Q: What are the two molecules?

A: The target is the hydrogenase assembly chaperone HypC/HupF from Sutterellaceae: MCLAIPARITRVADDGRTAEADIGGIEKSIDVSLIDDPKPDDWVIVHVGFALNRISPEEAAETLKLINAEGGLS

The starting binder is a nanobody: QVQLQESGGGLVQPGGSLRLSCAASGRISNILASSWFRQAPGKEREFVATAVSPKGRTFYADSVQGRFTVSRDNAKNTVYLQMNSLKPEDTAVYYCAILGLSSGGPYRGYWGQGTQVTVSS

Modelled complex:
Amino acid sequence: MCLAIPARITRVADDGRTAEADIGGIEKSIDVSLIDDPKPDDWVIVHVGFALNRISPEEAAETLKLINAEGGLS
Amino acid sequence: QVQLQESGGGLVQPGGSLRLSCAASGRISNILASSWFRQAPGKEREFVATAVSPKGRTFYADSVQGRFTVSRDNAKNTVYLQMNSLKPEDTAVYYCAILGLSSGGPYRGYWGQGTQVTVSS
């Protein structure tokens, strides 16, 4: 289980609390209630289905490298 | 290398309480979340509770909502899980996890080694 997964927001629901995000090429629903003014193409760190913080594309890429380097993760 | 160590686990009767603690061996800069997970024999590790930093908002798995409380004491650099009204299905190894930065690297998760909680009459 990865504690921090980078995700790119693709669509924000009308209530501003739920969003669809691209996680590894698969769209998944996440909670964005902790993110101020979430927008499509924002990158976020997702923890247990909750977006915790907005991050840069560079931070996302670095975090993905760490996830991939851990090996054995399904 | 930051290491986390849980304590406070043990054997308790149904309806009882335990308080788990999680101490970090070093400084983690920019903590985003302090979380608890658990794993029962033959099951996948599952989310229990999280405290989001710095705002302090908390989230819980449905199975523990209203019975468990997660908190963080920044002065002691310690994460707690207060477990009340314990049930046999709460029996598991409990793992502490912190999401943050160490030494300016990418965001990463730190895991503890786990502490056993057994709820049995």

Numbering runs sequentially along each chain, not by an antibody scheme. All structures and binding effects here are computed predictions, not measurements.

Q: How does the starting design sit?

A: Its framework residues Phe37, Phe47 and Trp111 cover the target's Met1, Leu3 and Val48. In CDR1, Ser35 hydrogen-bonds to target His47. CDR2 lies against target Leu34, Phe50 and Leu52, while CDR3 reaches from Leu3 across Ile45 to the helical residues Glu62, Thr63 and Leu66.

Q: The first step puts phenylalanine in place of the binder's Tyr107, which rests on target Ile45 and Ile55 and hydrogen-bonds to Asn53. Is complex formation favoured or disfavoured?

A: Neither, by prediction, so the start remains the current lead. The ring loses the hydrogen bond and Ile55 but meets target Ala4, Ile45 and Thr63. The hydroxyl appears dispensable.

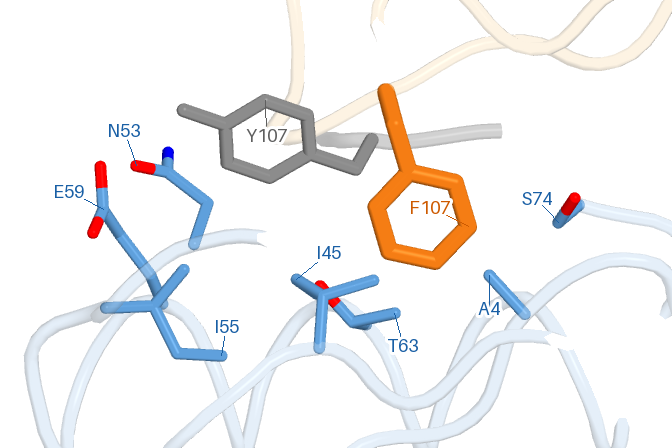
Phenylalanine in place of Tyr107 near target Ile45, Asn53 and Ile55, with the old side chain gray, the new one orange and target residues blue. Here and below, any dashes link polar atoms that lie close in one sampled model; some don't hold up in repeat predictions, and the text doesn't count them.

Q: In CDR2, Phe59 leans on target Leu34 and Phe50. What affinity change is expected with asparagine in its place?

A: A large predicted decrease. The variant has no reliable modelled placement, so its contacts are unknown. Lost nonpolar packing may contribute, but that is a guess.

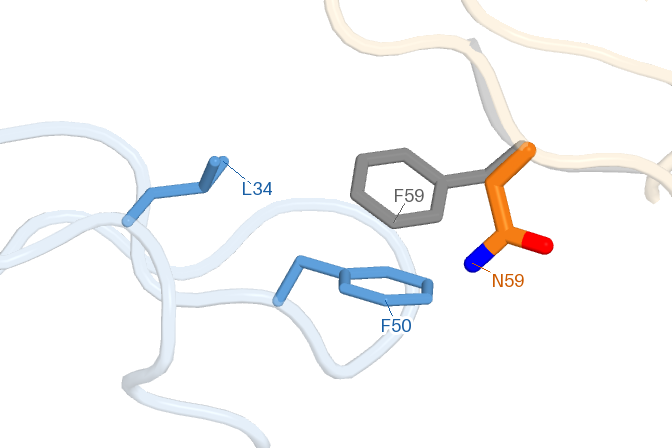
Asparagine in place of Phe59, laid onto the earlier pose beside target Leu34 and Phe50.

Q: CDR3's Leu99 touches target Ala4 and His47. Does aspartate in its place make the binder less effective?

A: Yes, far less effective in the prediction, and no trustworthy arrangement emerges. A carboxylate probably pays heavily for shedding water in these largely nonpolar surroundings.

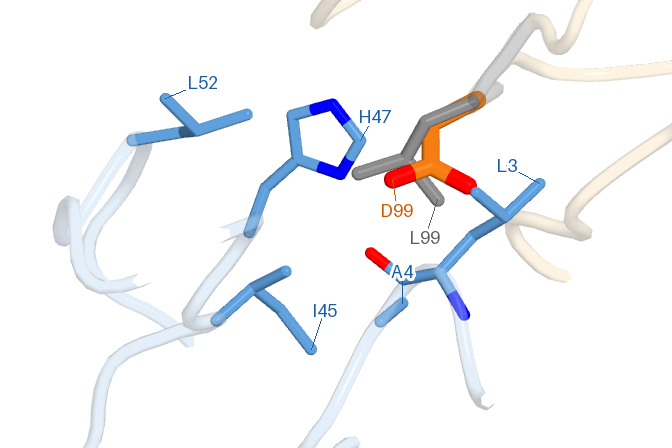
Aspartate in place of Leu99, laid onto the earlier pose near target Leu3, Ala4 and His47.

Q: Nearby, the binder's Ala97 sits against target Leu3. Would you expect lysine in its place to loosen the hold?

A: Yes, the predicted hold loosens greatly, and the binding geometry is again uncertain. A charge pressed against leucine is a plausible cause.

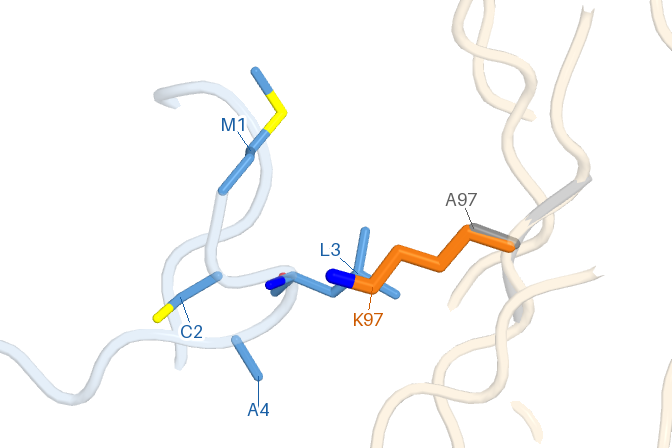
Lysine in place of Ala97, laid onto the earlier pose near target Met1 and Leu3.

Q: CDR2's Thr50 only grazes target His47. With isoleucine in its place, is this a worse binder than the current lead?

A: Yes, it is predicted to bind worse, although isoleucine makes fuller contact with His47. That histidine may prefer a small neighbour with a hydroxyl.

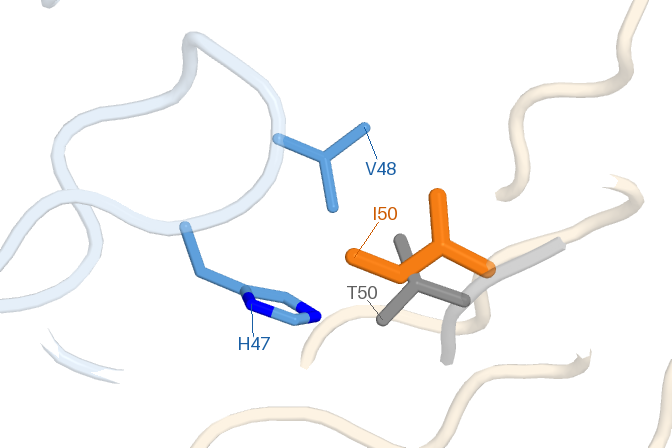
Isoleucine in place of Thr50, beside target His47 and Val48.

Q: The next step pairs tyrosine in place of Arg57, which touches target Leu34, with tyrosine in place of Ala97, against Leu3. Could that weaken the interaction?

A: Unlikely; it is predicted to stay similar. Both tyrosines keep those partners, and Tyr97 adds target His47. Binder Phe59 gains Val48, but the Phe37–Met1, Leu99–His47 and Tyr107–Asn53 contacts with the target go. Position 97 can apparently take bulk, at least in this pairing, which points to charge as lysine's problem.

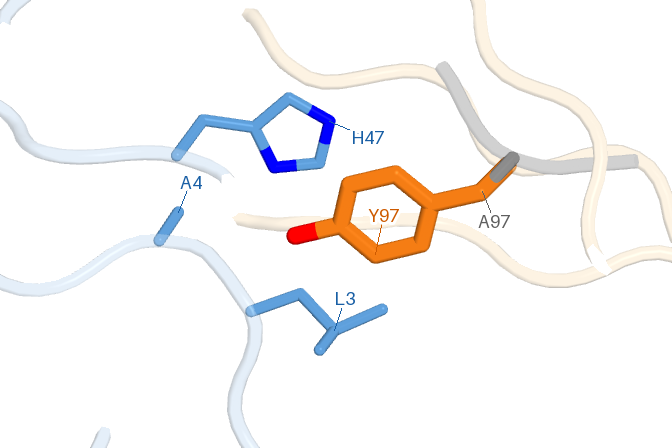
Tyrosine in place of Ala97, near target Leu3, Ala4 and His47.

Q: Now take tyrosine in place of Phe59, on target Leu34 and Phe50, with tryptophan in place of Tyr107, on Ile45, Ile55 and Asn53. Does that favour or disfavour the complex?

A: Neither; predicted formation is about the same. Tyr59 keeps only Phe50, and Trp107 keeps both isoleucines without the hydrogen bond. Aromatic swaps seem tolerated here, though the two effects could offset each other.

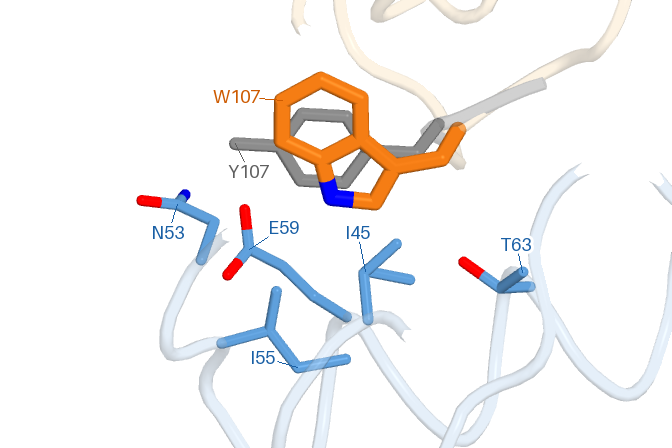
Tryptophan in place of Tyr107, near target Ile45, Asn53 and Ile55.

Q: What is the expected affinity change with aspartate in place of Phe59, the ring against target Leu34 and Phe50?

A: None to speak of is predicted. Asp59 still touches Phe50. Binder Arg57 leaves target Leu34 for a salt bridge with Asp31 and a hydrogen bond to Ser33, Thr50 gains Val48, and Leu32 loses Asn53. The new polar contacts may compensate. A ring is therefore not essential at 59, and why asparagine fares so differently is unexplained.

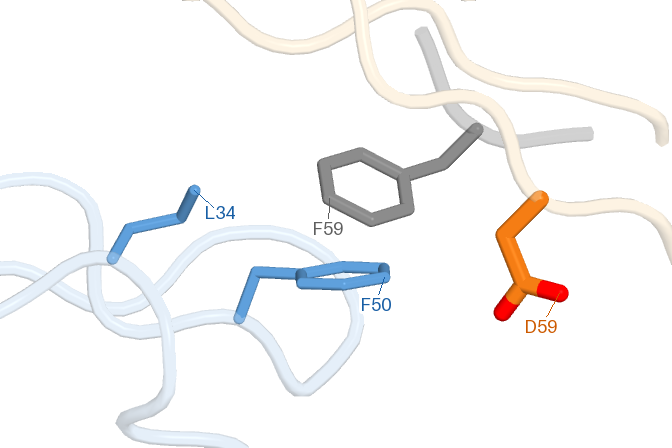
Aspartate in place of Phe59, beside target Leu34 and Phe50.

Q: Consider arginine in place of CDR1's Leu32, which touches target Asn53, with asparagine in place of CDR3's Arg108, which lies on Leu66. Is the binder less effective?

A: No, about equally effective in the model. Arg32 hydrogen-bonds to Asn53, while Asn108 has no lasting target contact. A gain may cancel a loss. Nothing is carried forward so far.

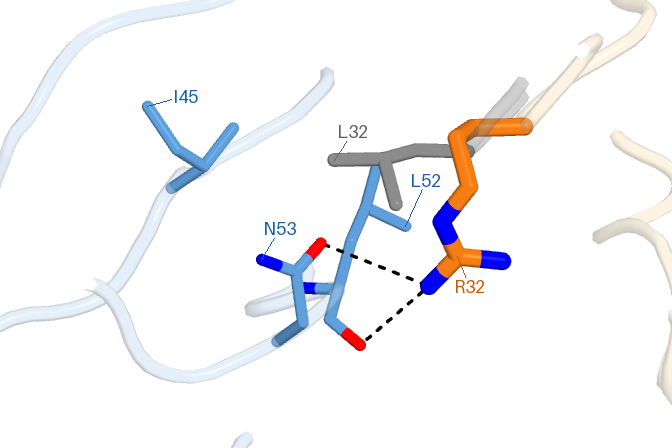
Arginine in place of Leu32, near target Ile45, Leu52 and Asn53.

Q: CDR2's Pro54 makes no consistent contact with the target. Would serine in its place loosen the hold?

A: No, the predicted hold is essentially unchanged. Serine brushes target Leu52, and binder Lys55 gains a salt bridge with Asp36, while Tyr107 loses its bond to Asn53. These shifts seem to balance.

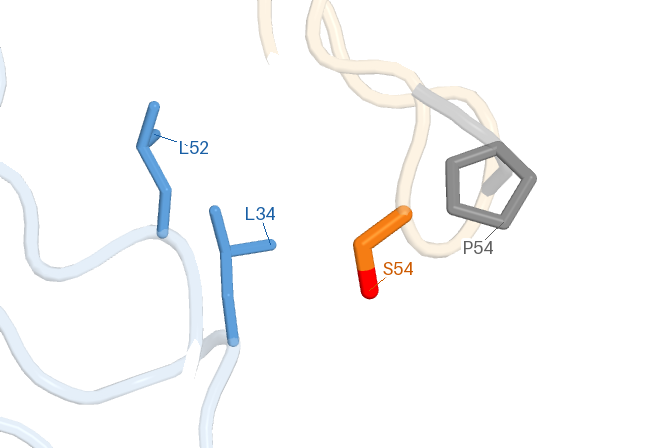
Serine in place of Pro54 near target Leu34 and Leu52, with the old binder laid onto the new pose.

Q: CDR3's Gly109 lightly touches target Leu3. Does alanine in its place make a worse binder?

A: Yes, predicted binding is worse. The methyl settles against Leu3, but binder Leu32 loses target Asn53. The loop may need glycine's backbone freedom or lack room for a side chain.

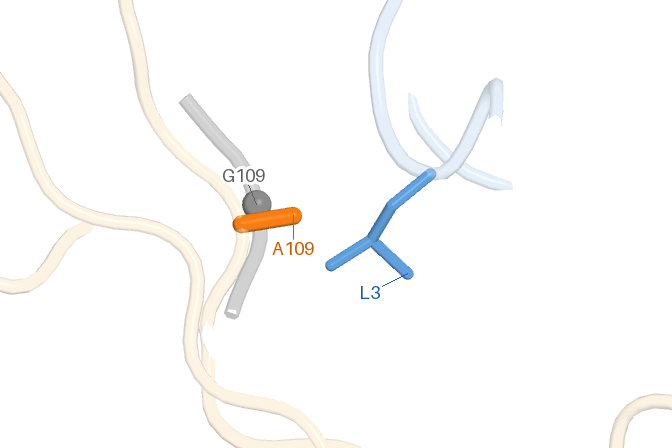
Alanine in place of Gly109, beside target Leu3.

Q: Leu101, also in CDR3, has no regular partner on the target. Could arginine in its place weaken the interaction?

A: Unlikely; it is predicted to strengthen it, and this becomes the current lead. Arg101 forms a salt bridge with the helical target residue Glu59, probably the main benefit. Binder Leu32 also gains target Ile45, Leu99 gains Leu3, and Arg57 hydrogen-bonds to Ser33.

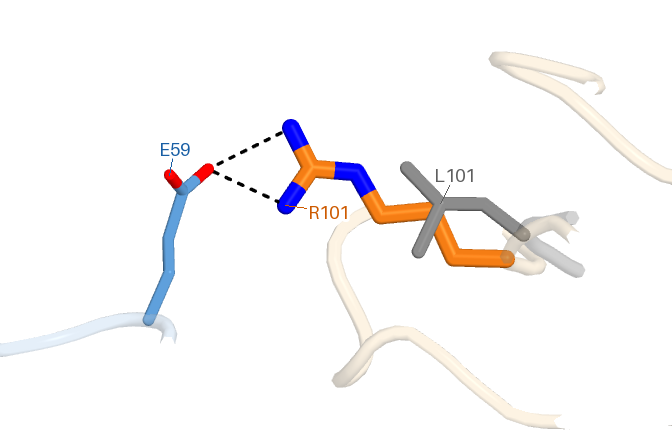
Arginine in place of Leu101, beside target Glu59.

Q: With Arg101 aboard, is the complex favoured or disfavoured by alanine in place of Pro54, which still has no steady partner?

A: Favoured, the prediction says, and Ala54 joins the current lead. It skims target Leu34 and Leu52. Binder Lys55 pairs with Asp36, while Arg57 loses both its Ser33 bond and an unfavourable closeness to target Arg17. Removing proline may let the loop resettle. Serine produces the same salt bridge without a gain, though on a different background, so that bridge alone is a doubtful explanation.

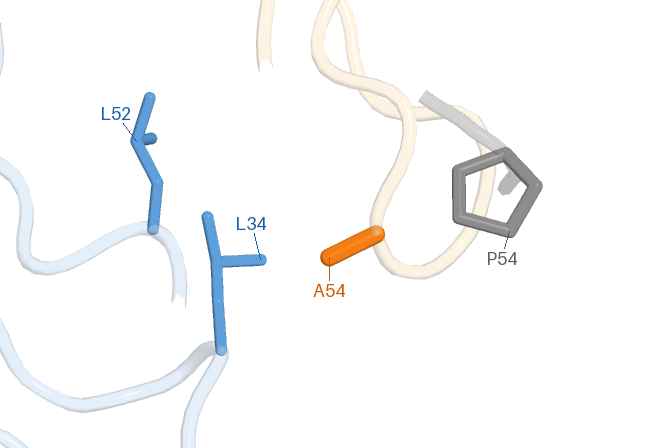
Alanine in place of Pro54 near target Leu34 and Leu52, with the old binder laid onto the new pose.

Q: In this lead, Gly109 grazes target Leu3 and Ala4. What affinity change is expected with alanine in its place now?

A: A large computed decrease. Alanine again presses on Leu3, but binder Ala97 loses that leucine, and Tyr107's backbone loses a hydrogen bond to target Thr63. Setbacks on both backgrounds suggest that the methyl disturbs how CDR3 sits.

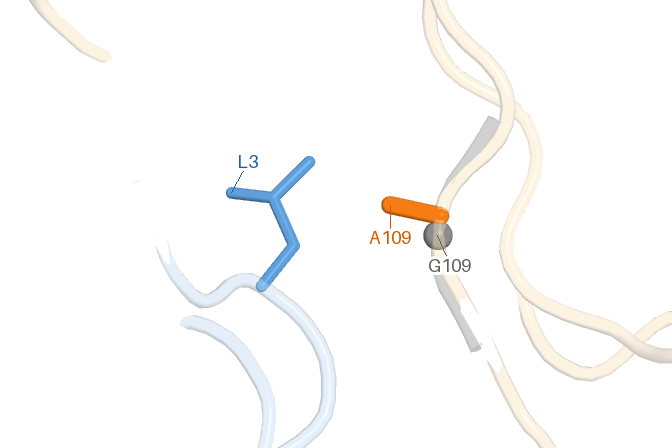
Alanine in place of Gly109 in the updated lead, beside target Leu3.

Q: Does isoleucine in place of Arg101, the partner of target Glu59, make the binder less effective?

A: Yes, less effective by prediction, so arginine stays. Like the original leucine, isoleucine finds no stable contact, which supports charge pairing as arginine's advantage.

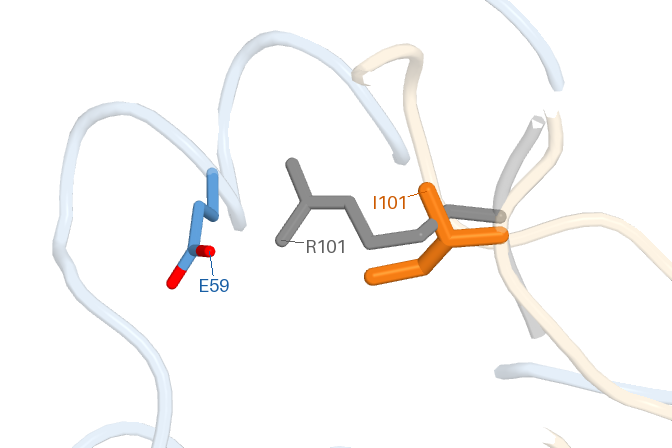
Isoleucine in place of Arg101, near target Glu59.

Q: Next comes asparagine in place of CDR2's Gly56, which has no steady contact, with phenylalanine in place of Leu99, now on target Leu3, Ala4 and His47. Would that loosen the hold?

A: No, the predicted hold tightens, and both mutations enter the current lead. Asn56 stays clear of the target, while Phe99 covers Leu3, Ala4 and Ile45. Target His47 gains contact with binder Ala33 and Thr50, including a hydrogen bond from the threonine, and loses Phe37. Arg57 leaves target Leu34. Better filling of the nonpolar patch is plausible, but neither mutation can be credited alone.

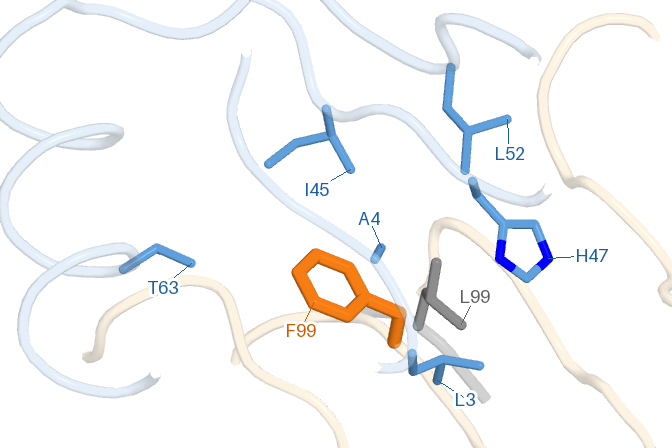
Phenylalanine in place of Leu99, near target Leu3, Ala4, Ile45 and His47.

Q: With methionine in place of that Phe99, on target Leu3, Ala4 and Ile45, is the binder worse than the current lead?

A: No, it is predicted to bind about the same, so Phe99 stays. Methionine trades Ile45 for His47. That histidine regains binder Phe37 and loses Ala33 and Thr50, while binder Leu32 and Ala33 reach target Leu52. Nonpolar bulk seems sufficient, with or without a ring.

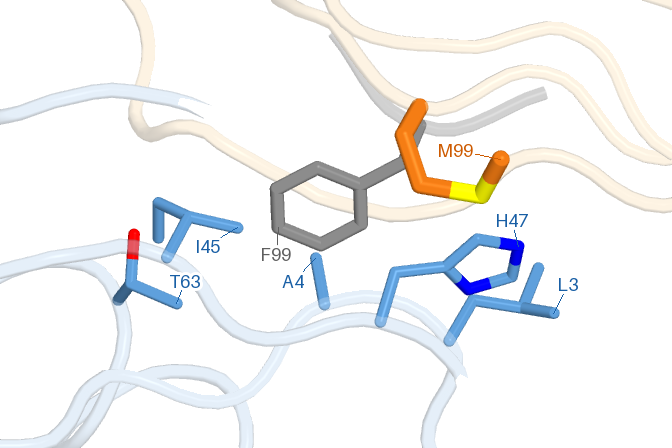
Methionine in place of Phe99, near target Leu3, Ala4, Ile45 and His47.

Q: Which design comes out best overall?

A: The one carrying Ala54, Asn56, Phe99 and Arg101. It has a confidently modelled interface and is predicted to bind far better than the start: QVQLQESGGGLVQPGGSLRLSCAASGRISNILASSWFRQAPGKEREFVATAVSAKNRTFYADSVQGRFTVSRDNAKNTVYLQMNSLKPEDTAVYYCAIFGRSSGGPYRGYWGQGTQVTVSS

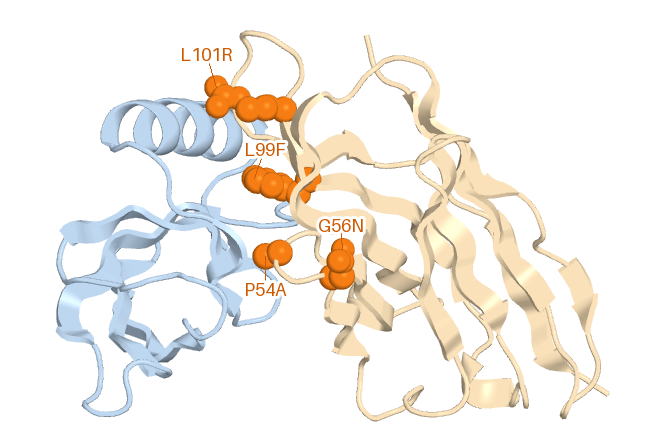
The whole final complex, with the target pale blue, the binder pale orange and side chains that differ from the start as orange spheres.

Q: What does this target want from a binder?

A: The predictions favour nonpolar cover for target Leu3, Ala4 and Ile45, supplied by binder Phe37, Ala97, Trp111 and phenylalanine or methionine at 99. Target His47 suits small hydroxyl-bearing neighbours, Ser35 and Thr50. Binder Phe47, Val52 and Phe59 cover target Val48, Leu52 and Phe50, with alanine preferred to proline at 54. Along the target's helical stretch, the models favour arginine at 101 for Glu59, and the final design also pairs Arg108 with Glu70. Position 107 accepts each aromatic tried.

They disfavour lysine at 97, aspartate at 99, isoleucine at 50 or 101, asparagine at 59 and even alanine in place of Gly109. Extra contact alone does not ensure better predicted binding, as positions 50 and 109 show.